An arginine on a loop marks the site we are looking at, offering a binder both a positive charge and a long side chain to lean against. Nearby lie a strand carrying another arginine, and a stretch of helix. Our target is a molybdopterin oxidoreductase from Eubacteriales, and our binder is a nanobody.

The target: MDTRKLVCTVCPNSCGITVELNEKAEAVRVLGNKCPRGEAFARQEITCPVRVITSTALLRCEDGREALLPVRSSEAFALSKHARAMELLRHVTVRSPVRMGDIIIRNLLDTGVDLIASCDS

The starting nanobody: QVQLVESGGGLVQPGGSLRLSCAASGRGFSYQEMNWVRQPPGKGLEWVSGINFNDFVLTYADSVEGRFTIIRDNDKKMVYLQMTSLKTEDTAVYYCARTPSLFALADYEGQGTQVTVSS

The predicted pose of the binder on its target:
């Protein structure tokens, strides 16, 4: 039996959580959470962790100058897909003007999650 | 009925230029992501370039970056691929394709247009 220690990120309390794992690395017990959301968070981290991606895309300005546009995912999505998402971003150029929330990539990697601009440019 | 028609291919020398056209018909063009894909002789399909429905997000494969420009005209329901500095490796049948999102699997419907780069 193995254990993993996590910090809950669902709320500002940042609860310390211990997860006991079976031989297949499946969570069998969650300890230390202060609410049911903490237990759900811990089980998801062990089996299918999700995160919001934050990164940049190439921005081409009207005068031809290049800059970096901050981008983020609209919601958290599977961490296992983040490396591929970053690779796809290498191919992306965004033309100004762009507004915060504009969709850069719709339904990124079939996740139902969009990649969006994090600020106006 | 076929809703995408590619044209503008031809024989060109290395270093030359061509502009491919894709004429779309039917509803919803202005809300669709559009792409160019190509099939070199004896090989599978390769993605070349894409453009989002509002034409402010452009994507290019590494092999064509800096040489090809994708352009769309929603009023005319057209997508173009301006190709410059053509290489023999660019020889392929080029297809226009619609996708539900950039980098998704592309469905192509047309017969494509042949580009041959040879001296």
């Amino acid at each position: 039996m193995d254990t993993r220690k996590l910090v809950c990120t669902v709320c500002p309390n940042s609860c310390g959580i211990t997860v006991e794992l079976n031989e297949k690395a499946e969570a069998v017990r969650v300890l230390g959470n202060k609410c049911p959301r903490g237990e759900a968070f811990a089980r998801q981290e062990i089996t299918c962790p999700v995160r919001v991606i934050t990164s940049t895309a190439l921005l081409r300005c009207e005068d031809g100058r290049e800059a970096l546009l901050p981008v983020r995912s609209s919601e958290a999505f599977a961490l296992s897909k983040h490396a591929r998402a970053m690779e796809l971003l290498r191919h992306v150029t965004v033309r100004s003007p762009v507004r915060m929330g504009d969709i850069i990539i719709r339904n990124l990697l079939d996740t139902g999650v969009d990649l969006i601009a994090s600020c106006d440019s | 009925q076929v809703q995408l028609v590619e044209s503008g291919g031809g024989l060109v020398q290395p270093g030359g230029s061509l502009r491919l056209s894709c004429a779309a018909s039917g509803r919803g063009f202005s809300y669709q992501e559009m792409n160019w894909v190509r099939q070199p002789p004896g090989k599978g399909l390769e993605w070349v370039s894409g453009i989002n429905f509002n034409d402010f997000v452009l994507t290019y494969a590494d092999s064509v970056e800096g040489r090809f420009t994708i352009i769309r005209d929603n009023d005319k329901k057209m997508v173009y691929l301006q190709m410059t500095s053509l290489k023999t490796e660019d020889t392929a049948v080029y297809y226009c394709a619609r996708t539900p999102s950039l980098f998704a699997l592309a469905d192509y419907e047309g017969q494509g247009t042949q580009v041959t780069v040879s001296s």

Nothing here is measured: both the structures and the effects on binding are computed. Each design is compared with the parent, meaning the best design so far. Numbering runs sequentially along each chain rather than by an antibody scheme, which makes that loop arginine Arg106. Substitutions are always in the nanobody.

## Design 1: Asn52→Tyr + Phe56→Leu

Asn52 only grazes the target's Ile103. Phe56 rests against target Val94 and Asp102 and pairs its backbone with that of Arg95. Changing both is predicted to be strongly deleterious. No reliable complex emerges, so we cannot tell whether added bulk at 52 or the missing ring at 56 matters more.

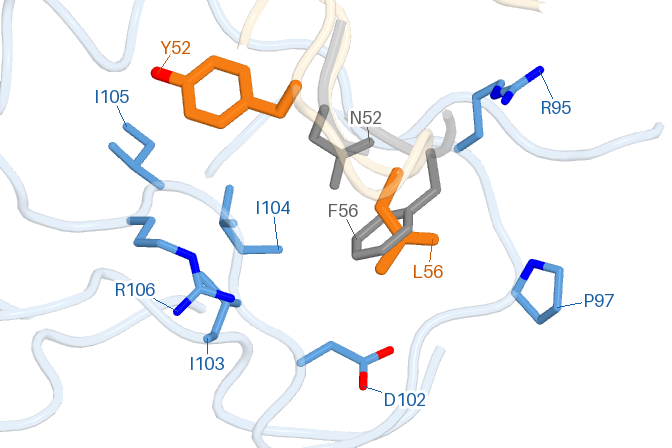
Phe56→Leu + Asn52→Tyr near target Arg95, Asp102 and Ile103, with old side chains gray, new ones orange and target residues blue. In every panel, a dashed line is a polar contact in that particular model; the description keeps to bonds found in a majority of the models.

## Design 2: Tyr31→Phe + Asp55→Pro

Tyr31 brushes the target's Arg106, while Asp55 holds target Arg95 through a salt bridge and a backbone hydrogen bond. This pair is predicted to be severely deleterious, leaving the nanobody's placement uncertain. Proline has neither a charge nor a backbone NH, making it the likelier culprit, though it is not tested alone.

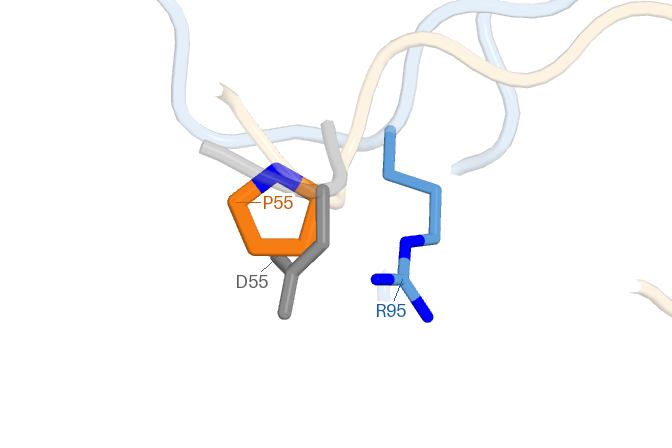
Asp55→Pro beside target Arg95, with the variant laid onto the parent's pose.

## Design 3: Leu58→Gln

Leu58 pairs backbones with the target's Thr93 and lies against Arg95. Glutamine here is predicted to be highly deleterious. It may fit poorly beside the strand, but without a dependable complex the contacts cannot tell us why.

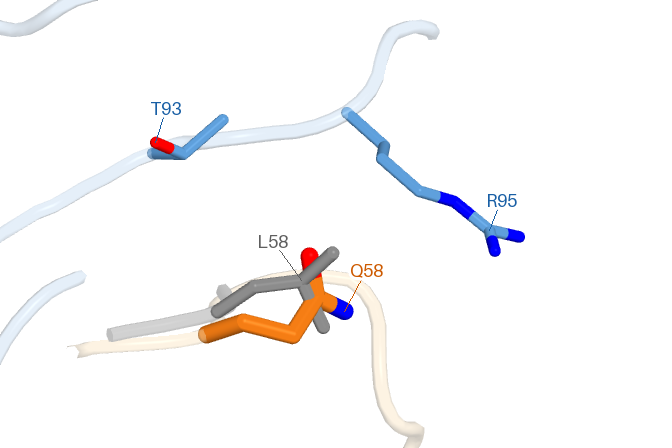
Leu58→Gln beside target Thr93 and Arg95.

## Design 4: Glu33→Asp + Phe56→Arg

Glu33 forms a salt bridge with the target's Arg106, and Phe56, remember, covers target Val94 and Asp102. The combination is predicted to be beneficial, and it becomes the parent.

Asp33 keeps the salt bridge. Arg56 keeps the backbone pairing but leans on target Pro97. Elsewhere, the backbone of nanobody Pro100 gains a hydrogen bond to Arg106, and nanobody Phe103 loses contact with target His91. Perhaps the shorter acid positions Arg106 better, but neither substitution can take sole credit.

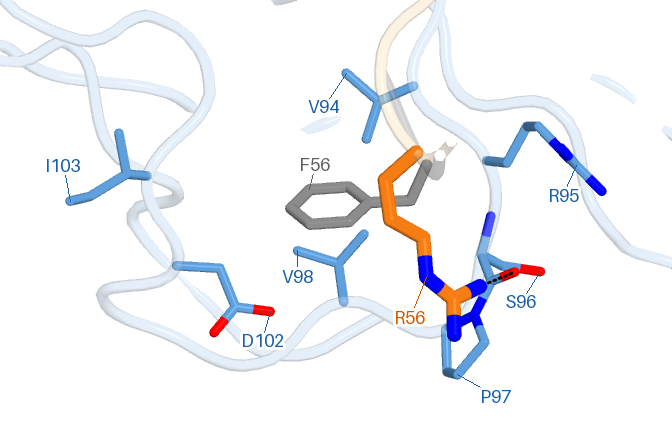
Phe56→Arg among target Val94, Arg95, Pro97 and Asp102.

## Design 5: Asp55→Pro + Leu58→Gly

Both residues engage the target's strand, Asp55 at Arg95 and Leu58 at Thr93. The predicted effect is strongly deleterious, with no trustworthy binding mode. Proline restricts a backbone and glycine loosens it, and either could upset the pairing of strands.

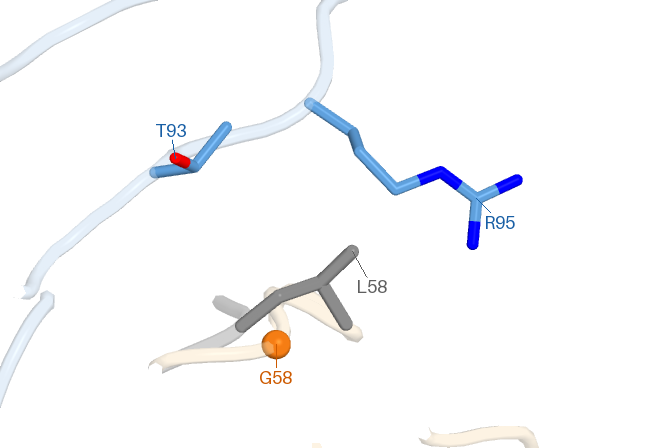
Leu58→Gly near target Thr93 and Arg95, superimposed on the parent's pose.

## Design 6: Gln32→Tyr

Gln32 makes only glancing contact with the target's Arg106. Tyrosine is predicted to be neutral, so the parent stays. The ring is just as peripheral, which probably explains the indifference.

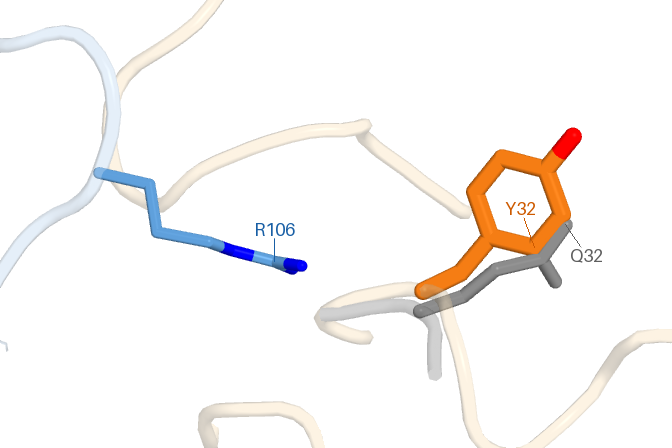
Gln32→Tyr near target Arg106.

## Design 7: Asp33→Tyr + Arg56→Tyr

Asp33 pairs with the charge of target Arg106, while Arg56 meets target Arg95 and Pro97. Tyrosines at both positions are predicted to be severely deleterious, and the nanobody cannot be placed with confidence. Trading a salt bridge for a bulky ring is a plausible cause, although position 56 may contribute.

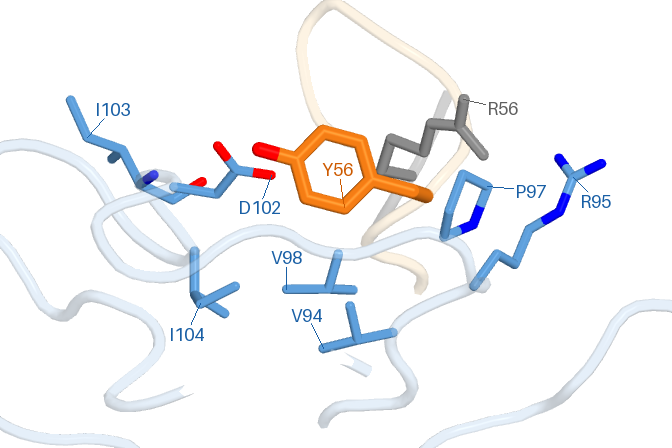
Arg56→Tyr near target Val94, Arg95 and Pro97, overlaid on the parent's pose.

## Design 8: Phe53→Tyr

Phe53 lies against the target's Arg106. Adding a hydroxyl is predicted to be beneficial, and we carry Tyr53 forward. The contact stays the same in kind, so it does not explain the gain. Tyrosine's more polar ring may simply suit a charged neighbor.

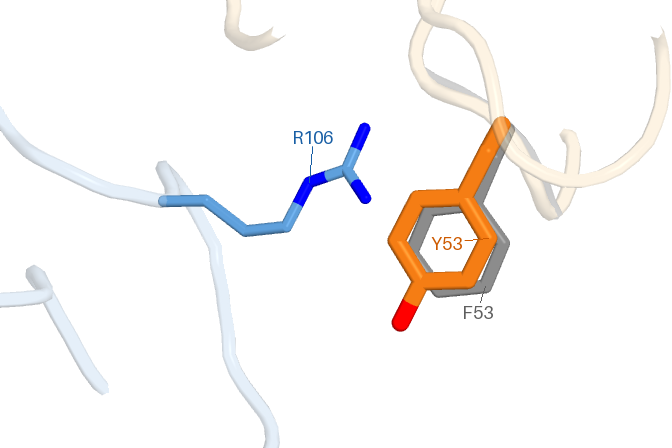
Phe53→Tyr beside target Arg106.

## Design 9: Tyr53→Asp

Now the ring resting on target Arg106 gives way to an acid. The exchange is predicted to be neutral, and the parent keeps tyrosine. Asp53 forms a salt bridge with Arg106, while nanobody Tyr31 loses a backbone hydrogen bond to it. The charge pairing seems roughly to repay what is lost.

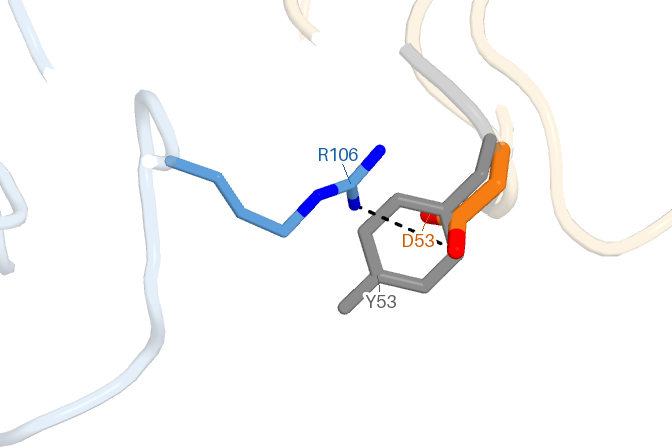
Tyr53→Asp beside target Arg106.

## Design 10: Arg56→Asn

In the current parent, Arg56 pairs backbones with target Arg95, hydrogen-bonds to the backbone of Ser96 and touches Pro97. Asparagine is predicted to be neutral and is not kept. Only the backbone pairing survives, but nanobody Val57 gains contact with target Val94, which may compensate.

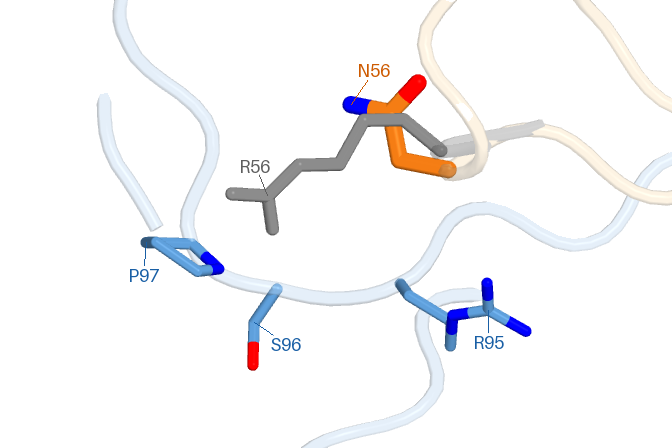
Arg56→Asn near target Arg95, Ser96 and Pro97.

## Design 11: Arg56→Thr

Take the same arginine, reaching along target Arg95 to Pro97, and substitute threonine. This is predicted to be deleterious. Like asparagine, it retains just the backbone pairing, but nanobody Asp55 also loses its backbone hydrogen bond to Arg95. Threonine branches close to the main chain and might distort this segment.

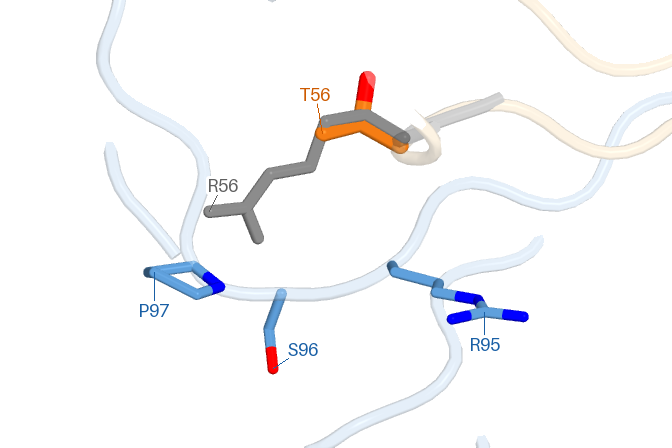
Arg56→Thr near target Arg95, Ser96 and Pro97.

## Design 12: Ser101→Gly

Ser101 sits against the target's Arg106 and hydrogen-bonds to its backbone. Removing this small side chain is predicted to be strongly deleterious.

Glycine hardly reaches Arg106, and the nanobody's Tyr53 and Pro100 lose their contacts with it too. Nanobody Phe103 regains target His91, but nanobody Asp62 ends up near the like charge of target Glu87. The serine appears to hold its neighbors in position around the arginine.

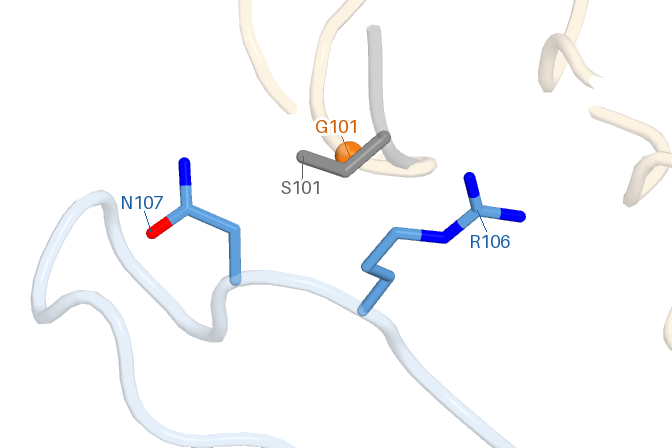
Ser101→Gly beside target Arg106 and Asn107.

## Design 13: Arg56→Phe + Leu58→Asn

Arg56 contacts target Arg95, Ser96 and Pro97, and Leu58 now offers only its backbone pairing with target Thr93. Together these substitutions are predicted to be beneficial, giving us a new parent.

Both backbone pairings persist. The restored Phe56 nestles against target Val94, Val98, Asp102 and Ile104, Asn58 hydrogen-bonds to Arg95, and nanobody Phe103 again meets target His91. A ring on a mostly hydrophobic patch and an amide beside an arginine both make sense, though we cannot separate their effects. Glutamine's poor showing at 58 could reflect its extra length or its different parent.

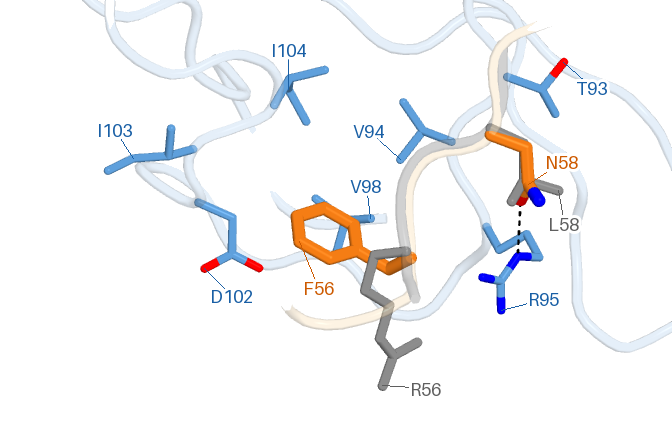
Arg56→Phe + Leu58→Asn among target Thr93, Val94, Arg95, Val98 and Ile104.

## Design 14: Phe56→His + Pro100→Glu

Phe56 covers that hydrophobic patch, and Pro100 bonds through its backbone to target Arg106. The prediction for this pair is strongly deleterious. Glu100 preserves the bond, whereas His56 keeps its backbone pairing but loses the packing. That points toward the smaller, more polar ring as the cause.

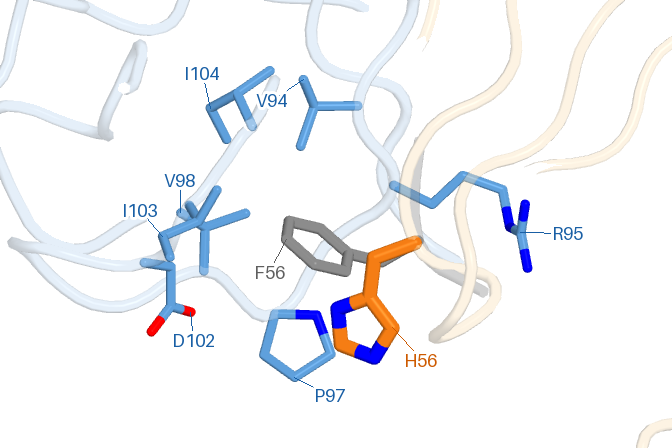
Phe56→His among target Val94, Val98, Asp102 and Ile104.

## Design 15: Val57→Ile

Val57 touches the target's Ile104, and isoleucine adds a single carbon. It is predicted to be severely deleterious, with no credible complex to inspect. The space may be too tight for anything larger.

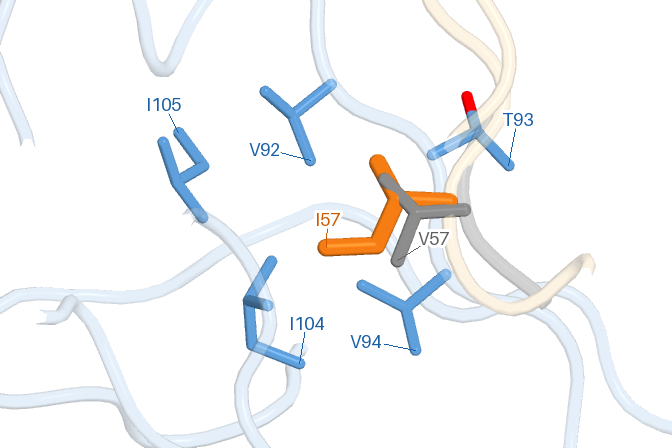
Val57→Ile near target Val92, Val94 and Ile104, placed on the parent's pose.

## Design 16: Gln32→Tyr + Pro100→Glu

Gln32 skims the target's Arg106, and the Pro100 backbone hydrogen-bonds to it. This pair is predicted to be beneficial, and both substitutions are kept. Their contacts are unchanged, leaving the gain unexplained, although extra negative charge near the arginine could help. Tyr32 alone is neutral in an earlier parent, which hints at a role for Glu100 without isolating it.

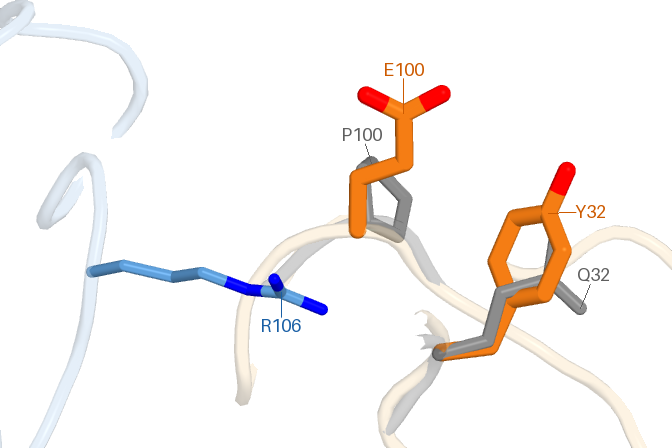
Pro100→Glu + Gln32→Tyr around target Arg106.

## What this target wants

Design 16 is the best overall: QVQLVESGGGLVQPGGSLRLSCAASGRGFSYYDMNWVRQPPGKGLEWVSGINYNDFVNTYADSVEGRFTIIRDNDKKMVYLQMTSLKTEDTAVYYCARTESLFALADYEGQGTQVTVSS

Relative to the start it carries Gln32→Tyr + Glu33→Asp + Phe53→Tyr + Leu58→Asn + Pro100→Glu. The set is predicted to be strongly beneficial, and the interface is modelled with confidence.

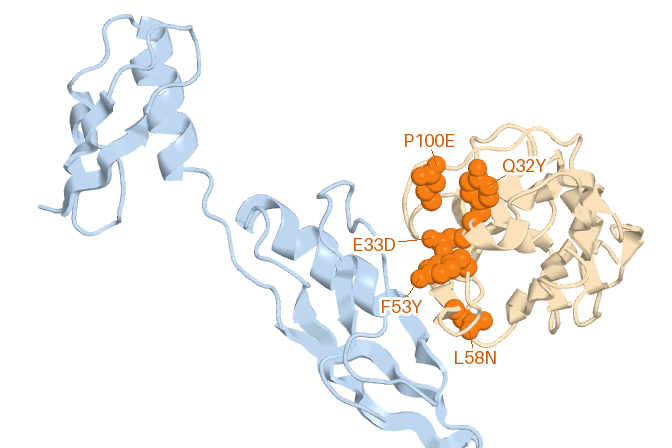
The whole final complex, with the target pale blue, the nanobody pale orange and side chains that differ from the start as orange spheres.

So what do the predictions favor? First, surround the target's Arg106: a short acid at nanobody position 33, tyrosine at 53 (aspartate does about as well), backbone hydrogen bonds from 31 and 100, and serine at 101 to hold the target's main chain.

Second, pair with the target's backbone through nanobody positions 56, 58 and 60. The favored combination offers Asp55 and Asn58 to target Arg95, with Phe56 and Val57 on the neighboring hydrophobic surface. The nanobody's Trp47 and Phe103 supply aromatic packing against the helix, though neither is varied here.

Finally, the predictions argue against glycine at 101, isoleucine at 57, glutamine at 58 and threonine at 56. From paired substitutions only, they also disfavor proline at 55, histidine at 56 and tyrosine at 33. Along this strand, even a conservative substitution can carry a large predicted cost.